The target is a YbaB/EbfC family nucleoid-associated protein from Crocinitomicaceae, and the sequence used here may be just one domain of it.

Target sequence: MNQKMFGFDQKAMMLQMQQALEESKNRLEQAVVSGESGGGLVCIELNGNRKLKSLTINTPIQTMEKEDLEDLLAIALERALEKANALNDQEVSSSARQFIPGL

The site combines two helical stretches of the target with neighbouring loops. The binder, a 66-residue miniprotein with three helices, starts out meeting it through the first and third.

Starting binder: SQEEAEQNLVIYQFWVDAARAGGKDVEEVERLLEEYRRAVRSGASRREIEAAYRRYHRELIRVYNQ

Every structure and outcome here is computed, so effects on binding are a model's informed guesses rather than measurements. Each step mutates the incumbent, the best design so far, and is compared with it. Mutated positions always belong to the binder.

## Step 1: Along the first helix

What happens with glutamine in place of Glu4, tyrosine in place of Ala18 and lysine in place of Ala21? Predicted affinity falls, and the model finds no reliable pose. The original residues only graze the target: Glu4 at Gln10, Ala18 at Val92, Ser93 and Ala96, and Ala21 at Asp89. Larger side chains may not fit where the alanines sit, but no single mutation can be blamed.

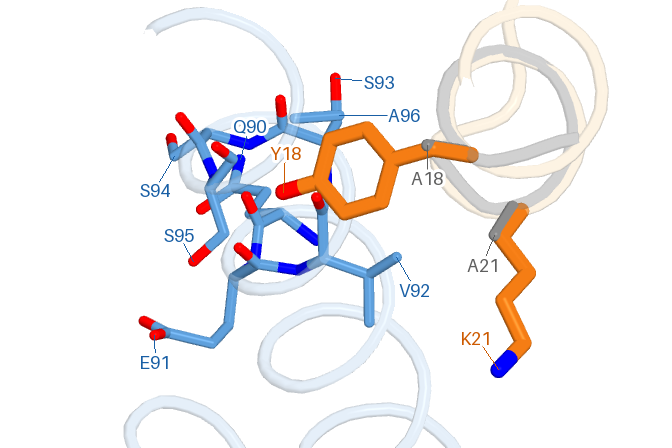
Tyrosine for Ala18 and lysine for Ala21, overlaid on the earlier pose near target residues Gln90 to Ala96, with old side chains gray, new ones orange and the target blue. Throughout, dashed lines are the polar contacts of just the one model drawn; the text goes by what most predictions agree on, which may be fewer bonds.

## Step 2: Positions 4, 18 and 60

How about valine in place of Glu4, tyrosine in place of Ala18 and glutamine in place of Leu60? The variant comes out far behind in the prediction, with no dependable pose. Leu60 rests against the target's Ile100, a greasy pairing that polar glutamine probably serves less well. Tyr18 is also a shared suspect with step 1.

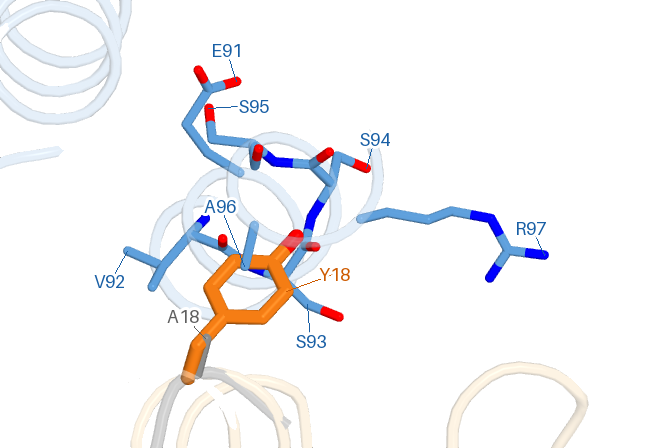
Tyrosine for Ala18, overlaid on the earlier pose beside target residues Glu91 to Arg97.

## Step 3: Positions 4, 21 and 57

Can the binder take tyrosine in place of Glu4, valine in place of Ala21 and leucine in place of His57? Predicted affinity falls sharply, and the placement is uncertain. His57 hydrogen-bonds to the backbone of the target's Pro101, which a leucine side chain cannot do. That may matter, though the other two mutations could also be responsible.

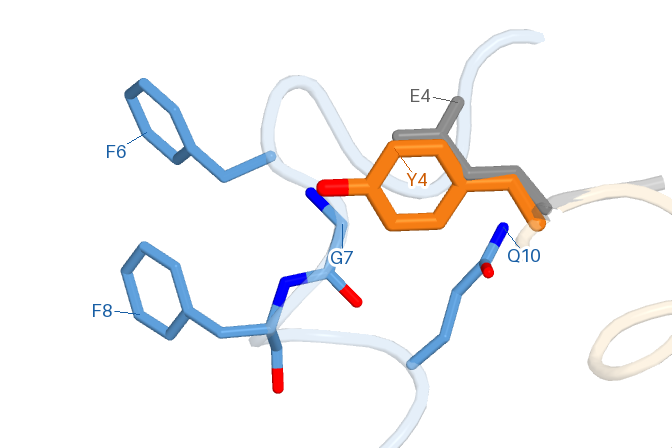
Tyrosine for Glu4, overlaid on the earlier pose near the target's Phe6, Gly7, Phe8 and Gln10.

## Step 4: Positions 7, 8 and 64

What comes of leucine in place of Gln7, alanine in place of Asn8 and tryptophan in place of Tyr64? This trio comes out ahead in the prediction and becomes the incumbent. Where Gln7 only brushed the target's Gln10 and Lys11, Leu7 packs against both and Met14. Trp64 keeps the tyrosine's contacts with the target's Arg97, Ile100 and Leu103, including a backbone hydrogen bond to Arg97, and adds Ser93.

Two hydrogen bonds disappear, from binder Asn8 to target Gln10 and from binder Asn65 to target Arg97. The extra packing seems to outweigh them, though the credit belongs to the group.

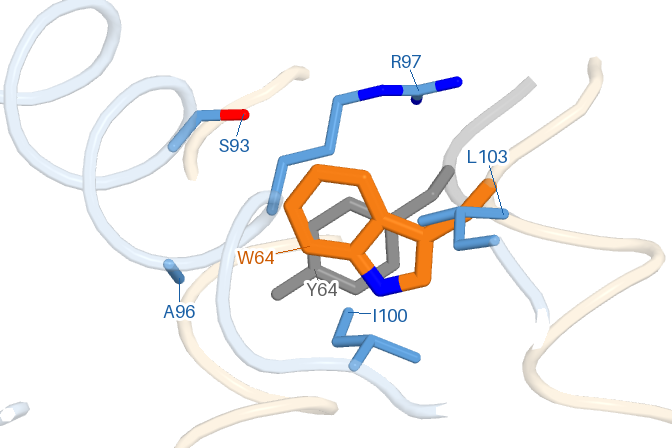
Tryptophan for Tyr64, with the target's Ser93, Ala96, Arg97, Ile100 and Leu103.

## Step 5: Exchanging hydrophobic residues

What about isoleucine in place of Phe14 and phenylalanine in place of both Leu60 and Trp64? Predicted affinity drops steeply, and no convincing pose emerges. Phe14 spans the target's Met17, Leu21, Val92 and Ala96, while Trp64 covers another broad patch and Leu60 now just skims Ile100. All three replacements are hydrophobic, so shape and size probably matter as well.

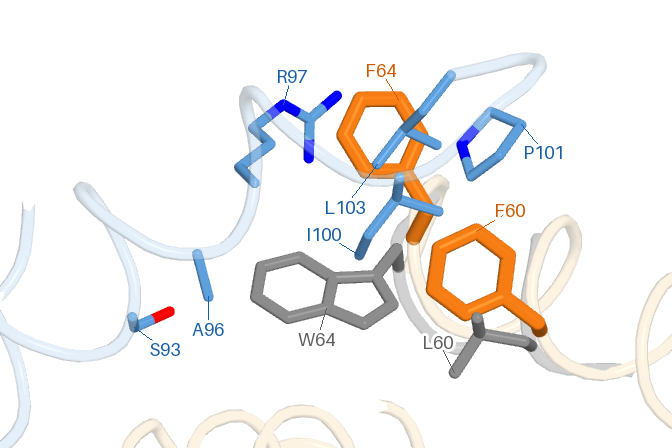
Phenylalanine for Trp64 and Leu60, overlaid on the earlier pose near the target's Arg97, Ile100, Pro101 and Leu103.

## Step 6: One hydroxyl group

Does phenylalanine in place of Tyr12 make a difference? Predicted affinity rises sharply, and this variant takes over as the incumbent. Tyr12 hardly reached the target's Phe6, whereas Phe12 packs against both Phe6 and Phe8. Removing the polar hydroxyl plausibly lets the ring settle among these aromatic neighbours.

Elsewhere, the binder's Glu4 now packs against the target's Met5 and Gln10, and its Ile11 reaches Met13, although Trp64 loses its backbone hydrogen bond.

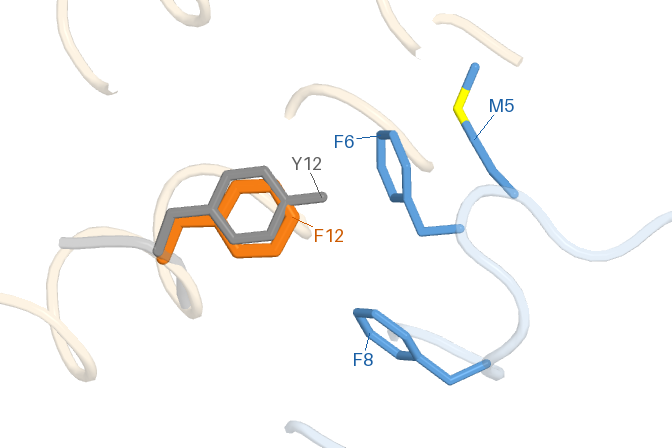
Phenylalanine for Tyr12, with the target's Met5, Phe6 and Phe8.

## Step 7: The charge at position 4

What does glutamine in place of Glu4 do alone? Predicted affinity is essentially unchanged, so the incumbent stays. Gln4 keeps the contact with the target's Met5 and trades packing on Gln10 for hydrogen bonds to the backbone of Asn2 and Gln3. The negative charge seems dispensable here.

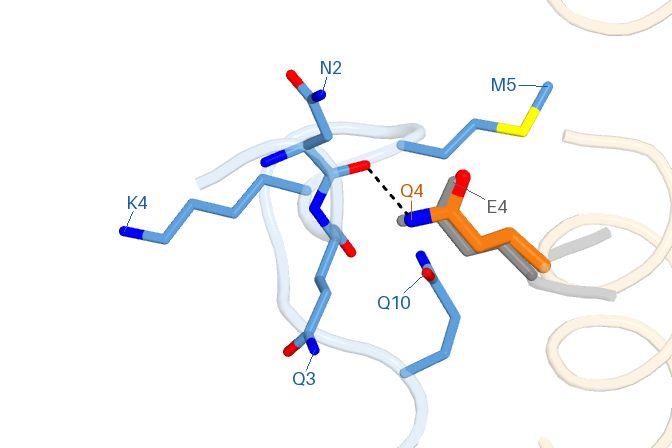
Glutamine for Glu4, with target residues Asn2 to Met5 and Gln10.

## Step 8: The binder's N-terminus

How does isoleucine in place of Ser1 fare? It comes out far behind in the prediction. Ser1 lightly touches the target's Met5, and Ile1 makes no lasting contact. The binder's Glu4 and Leu7 lose their packing on the target's Gln10 and Lys11 respectively, while its Ala18 gains packing on Val92. These small shifts do not readily explain so large a drop.

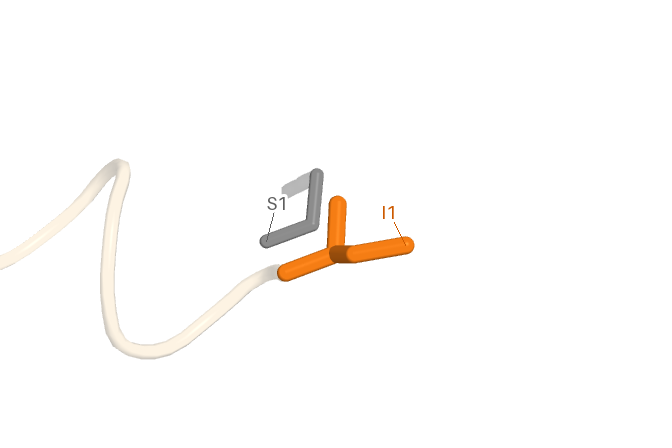
Isoleucine for Ser1, with the old binder overlaid on the new pose and no target residue near enough to draw.

## Step 9: An acid at position 12

And aspartate in place of Phe12? Predicted affinity plunges, leaving no trustworthy pose. A short, charged side chain replaces the ring that lay against the target's Phe6 and Phe8. Together with step 6, this suggests that the spot favors a nonpolar ring.

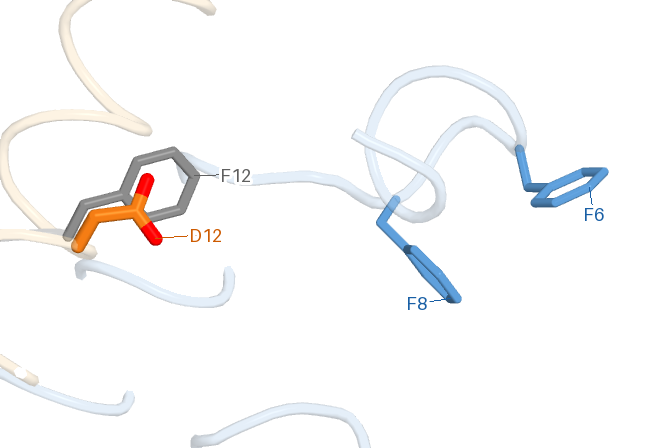
Aspartate for Phe12, with the target's Phe6 and Phe8.

## Step 10: A salt bridge

What follows from glycine in place of Glu3? The variant comes out about level in the prediction and is not kept. Glu3 forms a salt bridge with the target's Lys11, while Gly3 has no regular partner. The charge pair apparently contributes little, as is common when water competes for both ends.

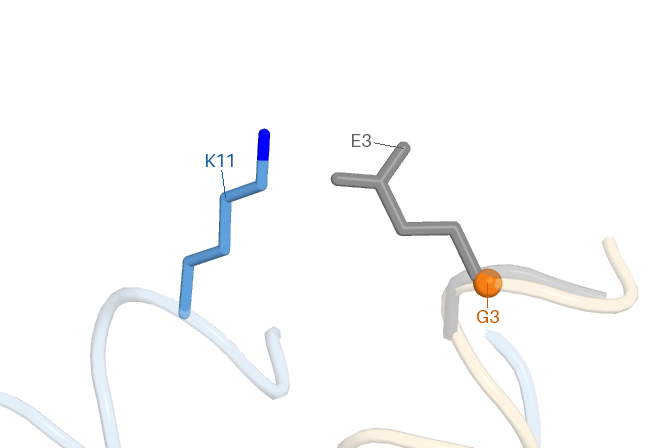
Glycine for Glu3, with the target's Lys11.

## Step 11: Positions 18, 46 and 49

What is the effect of glycine in place of Ala18, asparagine in place of Arg46 and leucine in place of Ile49? Predicted affinity rises, and all three mutations join the incumbent. Gly18 skims the target's Val92, Ser93 and Ala96 as alanine did. Asn46 keeps the arginine's packing on the target's Met5 but not its hydrogen bond to the Gln3 backbone, and Leu49 packs on Met5 where isoleucine met Phe6.

The binder's Phe14 and Ala21 gain contacts with the target's Ser95 and Val92 respectively, while its Leu7 loses Met14. Glycine may let the helices sit closer, but its share of the gain is unknown.

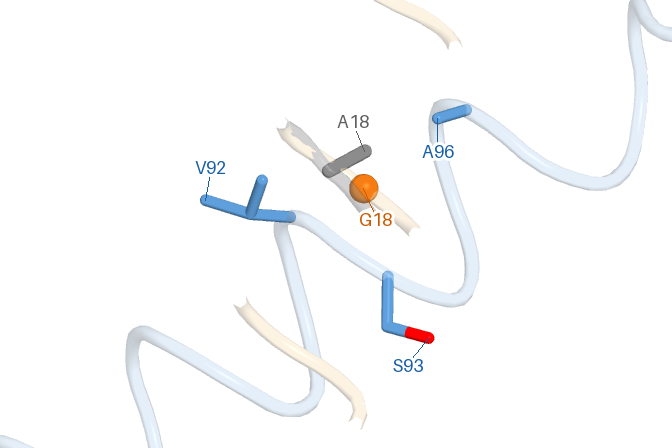
Glycine for Ala18, with the target's Val92, Ser93 and Ala96.

## Step 12: Proline in the first helix

How does the binder respond to proline in place of Val10? It lands far behind in the prediction. Val10 packs against the target's Met14, whereas Pro10 merely brushes Leu21, and the binder's Leu7 loses the target's Lys11. Proline cannot donate a backbone hydrogen bond, so it probably distorts this central interface helix.

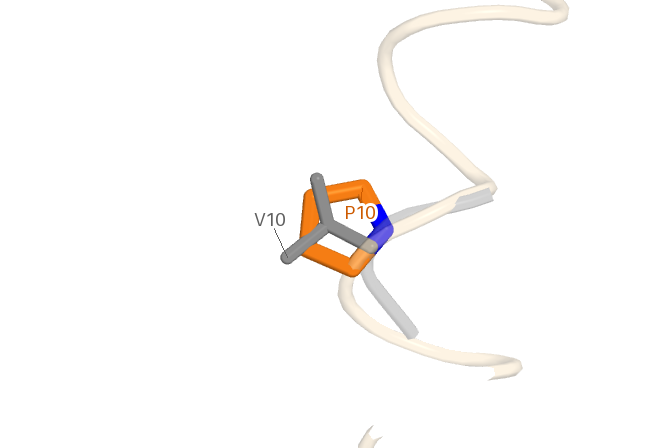
Proline for Val10, with the old binder overlaid on the new pose and no target residue within drawing range.

## Step 13: The ring at position 15

What happens with glutamine in place of Trp15? Predicted affinity holds roughly steady, and the incumbent keeps its tryptophan. Trp15 touches the target's Phe8, Met13, Phe99, Ile100 and Pro101. Gln15 retains the packing on Ile100 and hydrogen-bonds to the Phe99 backbone, while the binder's Phe14 picks up Phe99. These new contacts may offset the missing ring.

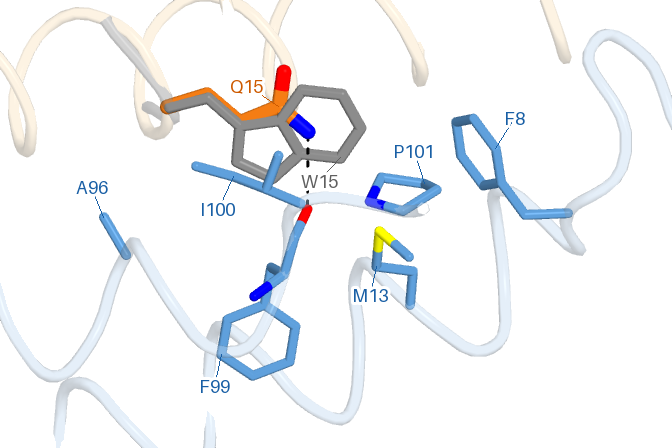
Glutamine for Trp15, with the target's Phe8, Met13, Ala96, Phe99, Ile100 and Pro101.

## Step 14: The ring at position 64

What about phenylalanine in place of Trp64, this time alone? Predicted affinity falls steeply, with no credible pose, so this mutation could by itself account for step 5. Trp64 lies across the target's Ser93, Arg97, Ile100 and Leu103. Tyrosine also gave a pose here in the starting design, which suggests that the patch prefers a longer aromatic side chain bearing a polar group.

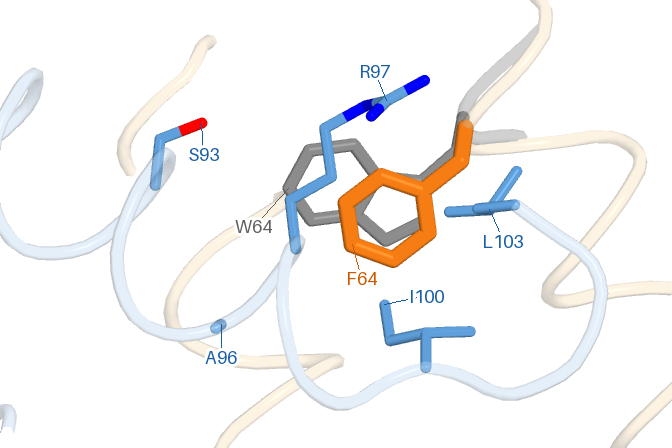
Phenylalanine for Trp64, overlaid on the earlier pose among the target's Ser93, Ala96, Arg97, Ile100 and Leu103.

## Step 15: Positions 18, 61 and 65

How do aspartate in place of Gly18, valine in place of Ile61 and arginine in place of Asn65 play out? They come out far behind in the prediction, without a settled pose. Ile61 packs on the target's Leu103, which Asn65 only grazes, and valine would have less reach. Aspartate may also crowd the target's Val92, Ser93 and Ala96, but the effects cannot be separated.

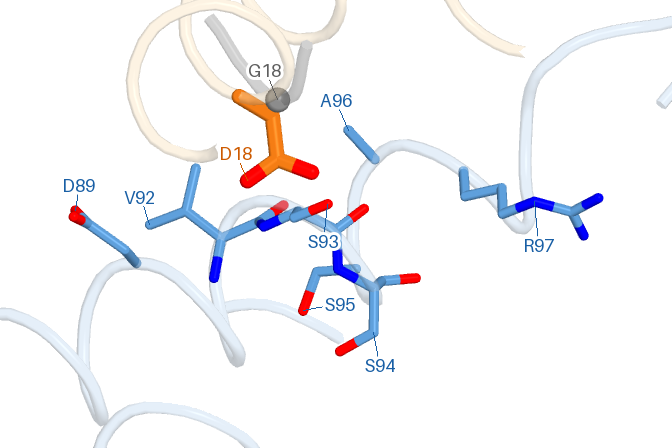
Aspartate for Gly18, overlaid on the earlier pose near the target's Asp89 and Val92 to Arg97.

## Step 16: Positions 4, 50 and 64

What results from glycine in place of Glu4, arginine in place of Glu50 and methionine in place of Trp64? Predicted affinity falls a long way, and the model cannot place the binder with confidence. Glu4 packs on the target's Met5 and Gln10, and Glu50 both packs on Phe6 and hydrogen-bonds to its backbone. Given step 14, losing Trp64 may be enough, though the other mutations could contribute.

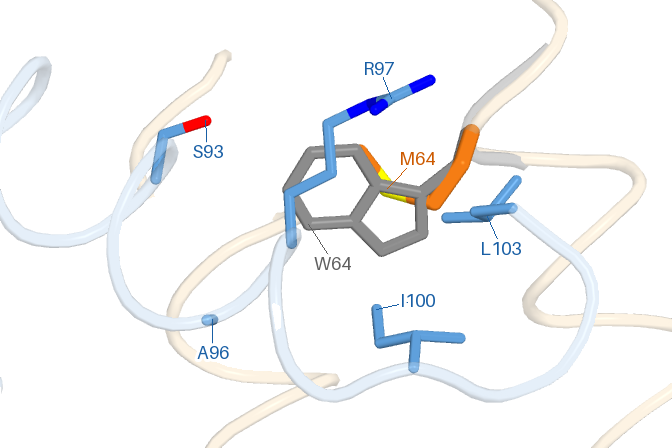
Methionine for Trp64, overlaid on the earlier pose among the target's Ser93, Ala96, Arg97, Ile100 and Leu103.

## What the target wants

The best design is the incumbent from step 11, which carries Leu7, Ala8, Phe12, Gly18, Asn46, Leu49 and Trp64. It comes out far ahead of the start in the prediction, with a confidently modelled interface.

Final binder: SQEEAELALVIFQFWVDGARAGGKDVEEVERLLEEYRRAVRSGASNRELEAAYRRYHRELIRVWNQ

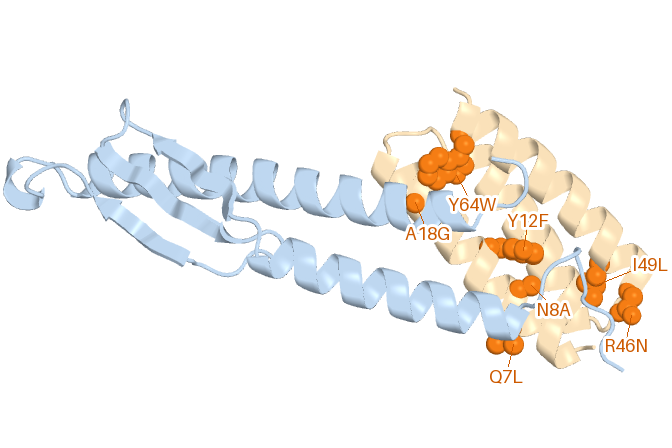
The whole final complex, with the target pale blue, the binder pale orange and side chains that differ from the start as orange spheres.

The predictions favor a mostly hydrophobic interface, with the clearest evidence at two binder positions. Position 12 does best with a nonpolar ring against the target's Phe6 and Phe8, and position 64 with tryptophan across Ser93, Arg97, Ile100 and Leu103.

Between them, the binder's Leu7, Val10, Ile11 and Phe14 cover the target helix from Gln10 to Leu21. Its Leu60 and Ile61 meet the target's Ile100 and Leu103, and its Asn46 and Leu49 meet Met5. The binder's Glu50 and His57 hydrogen-bond to the target backbone, though neither is tested alone.

Glycine or alanine looks safest at binder position 18, although larger residues appear there only alongside other mutations. The predictions tolerate glycine at 3 and glutamine at 4 or 15. They argue against isoleucine at 1, proline at 10, aspartate at 12 and phenylalanine at 64.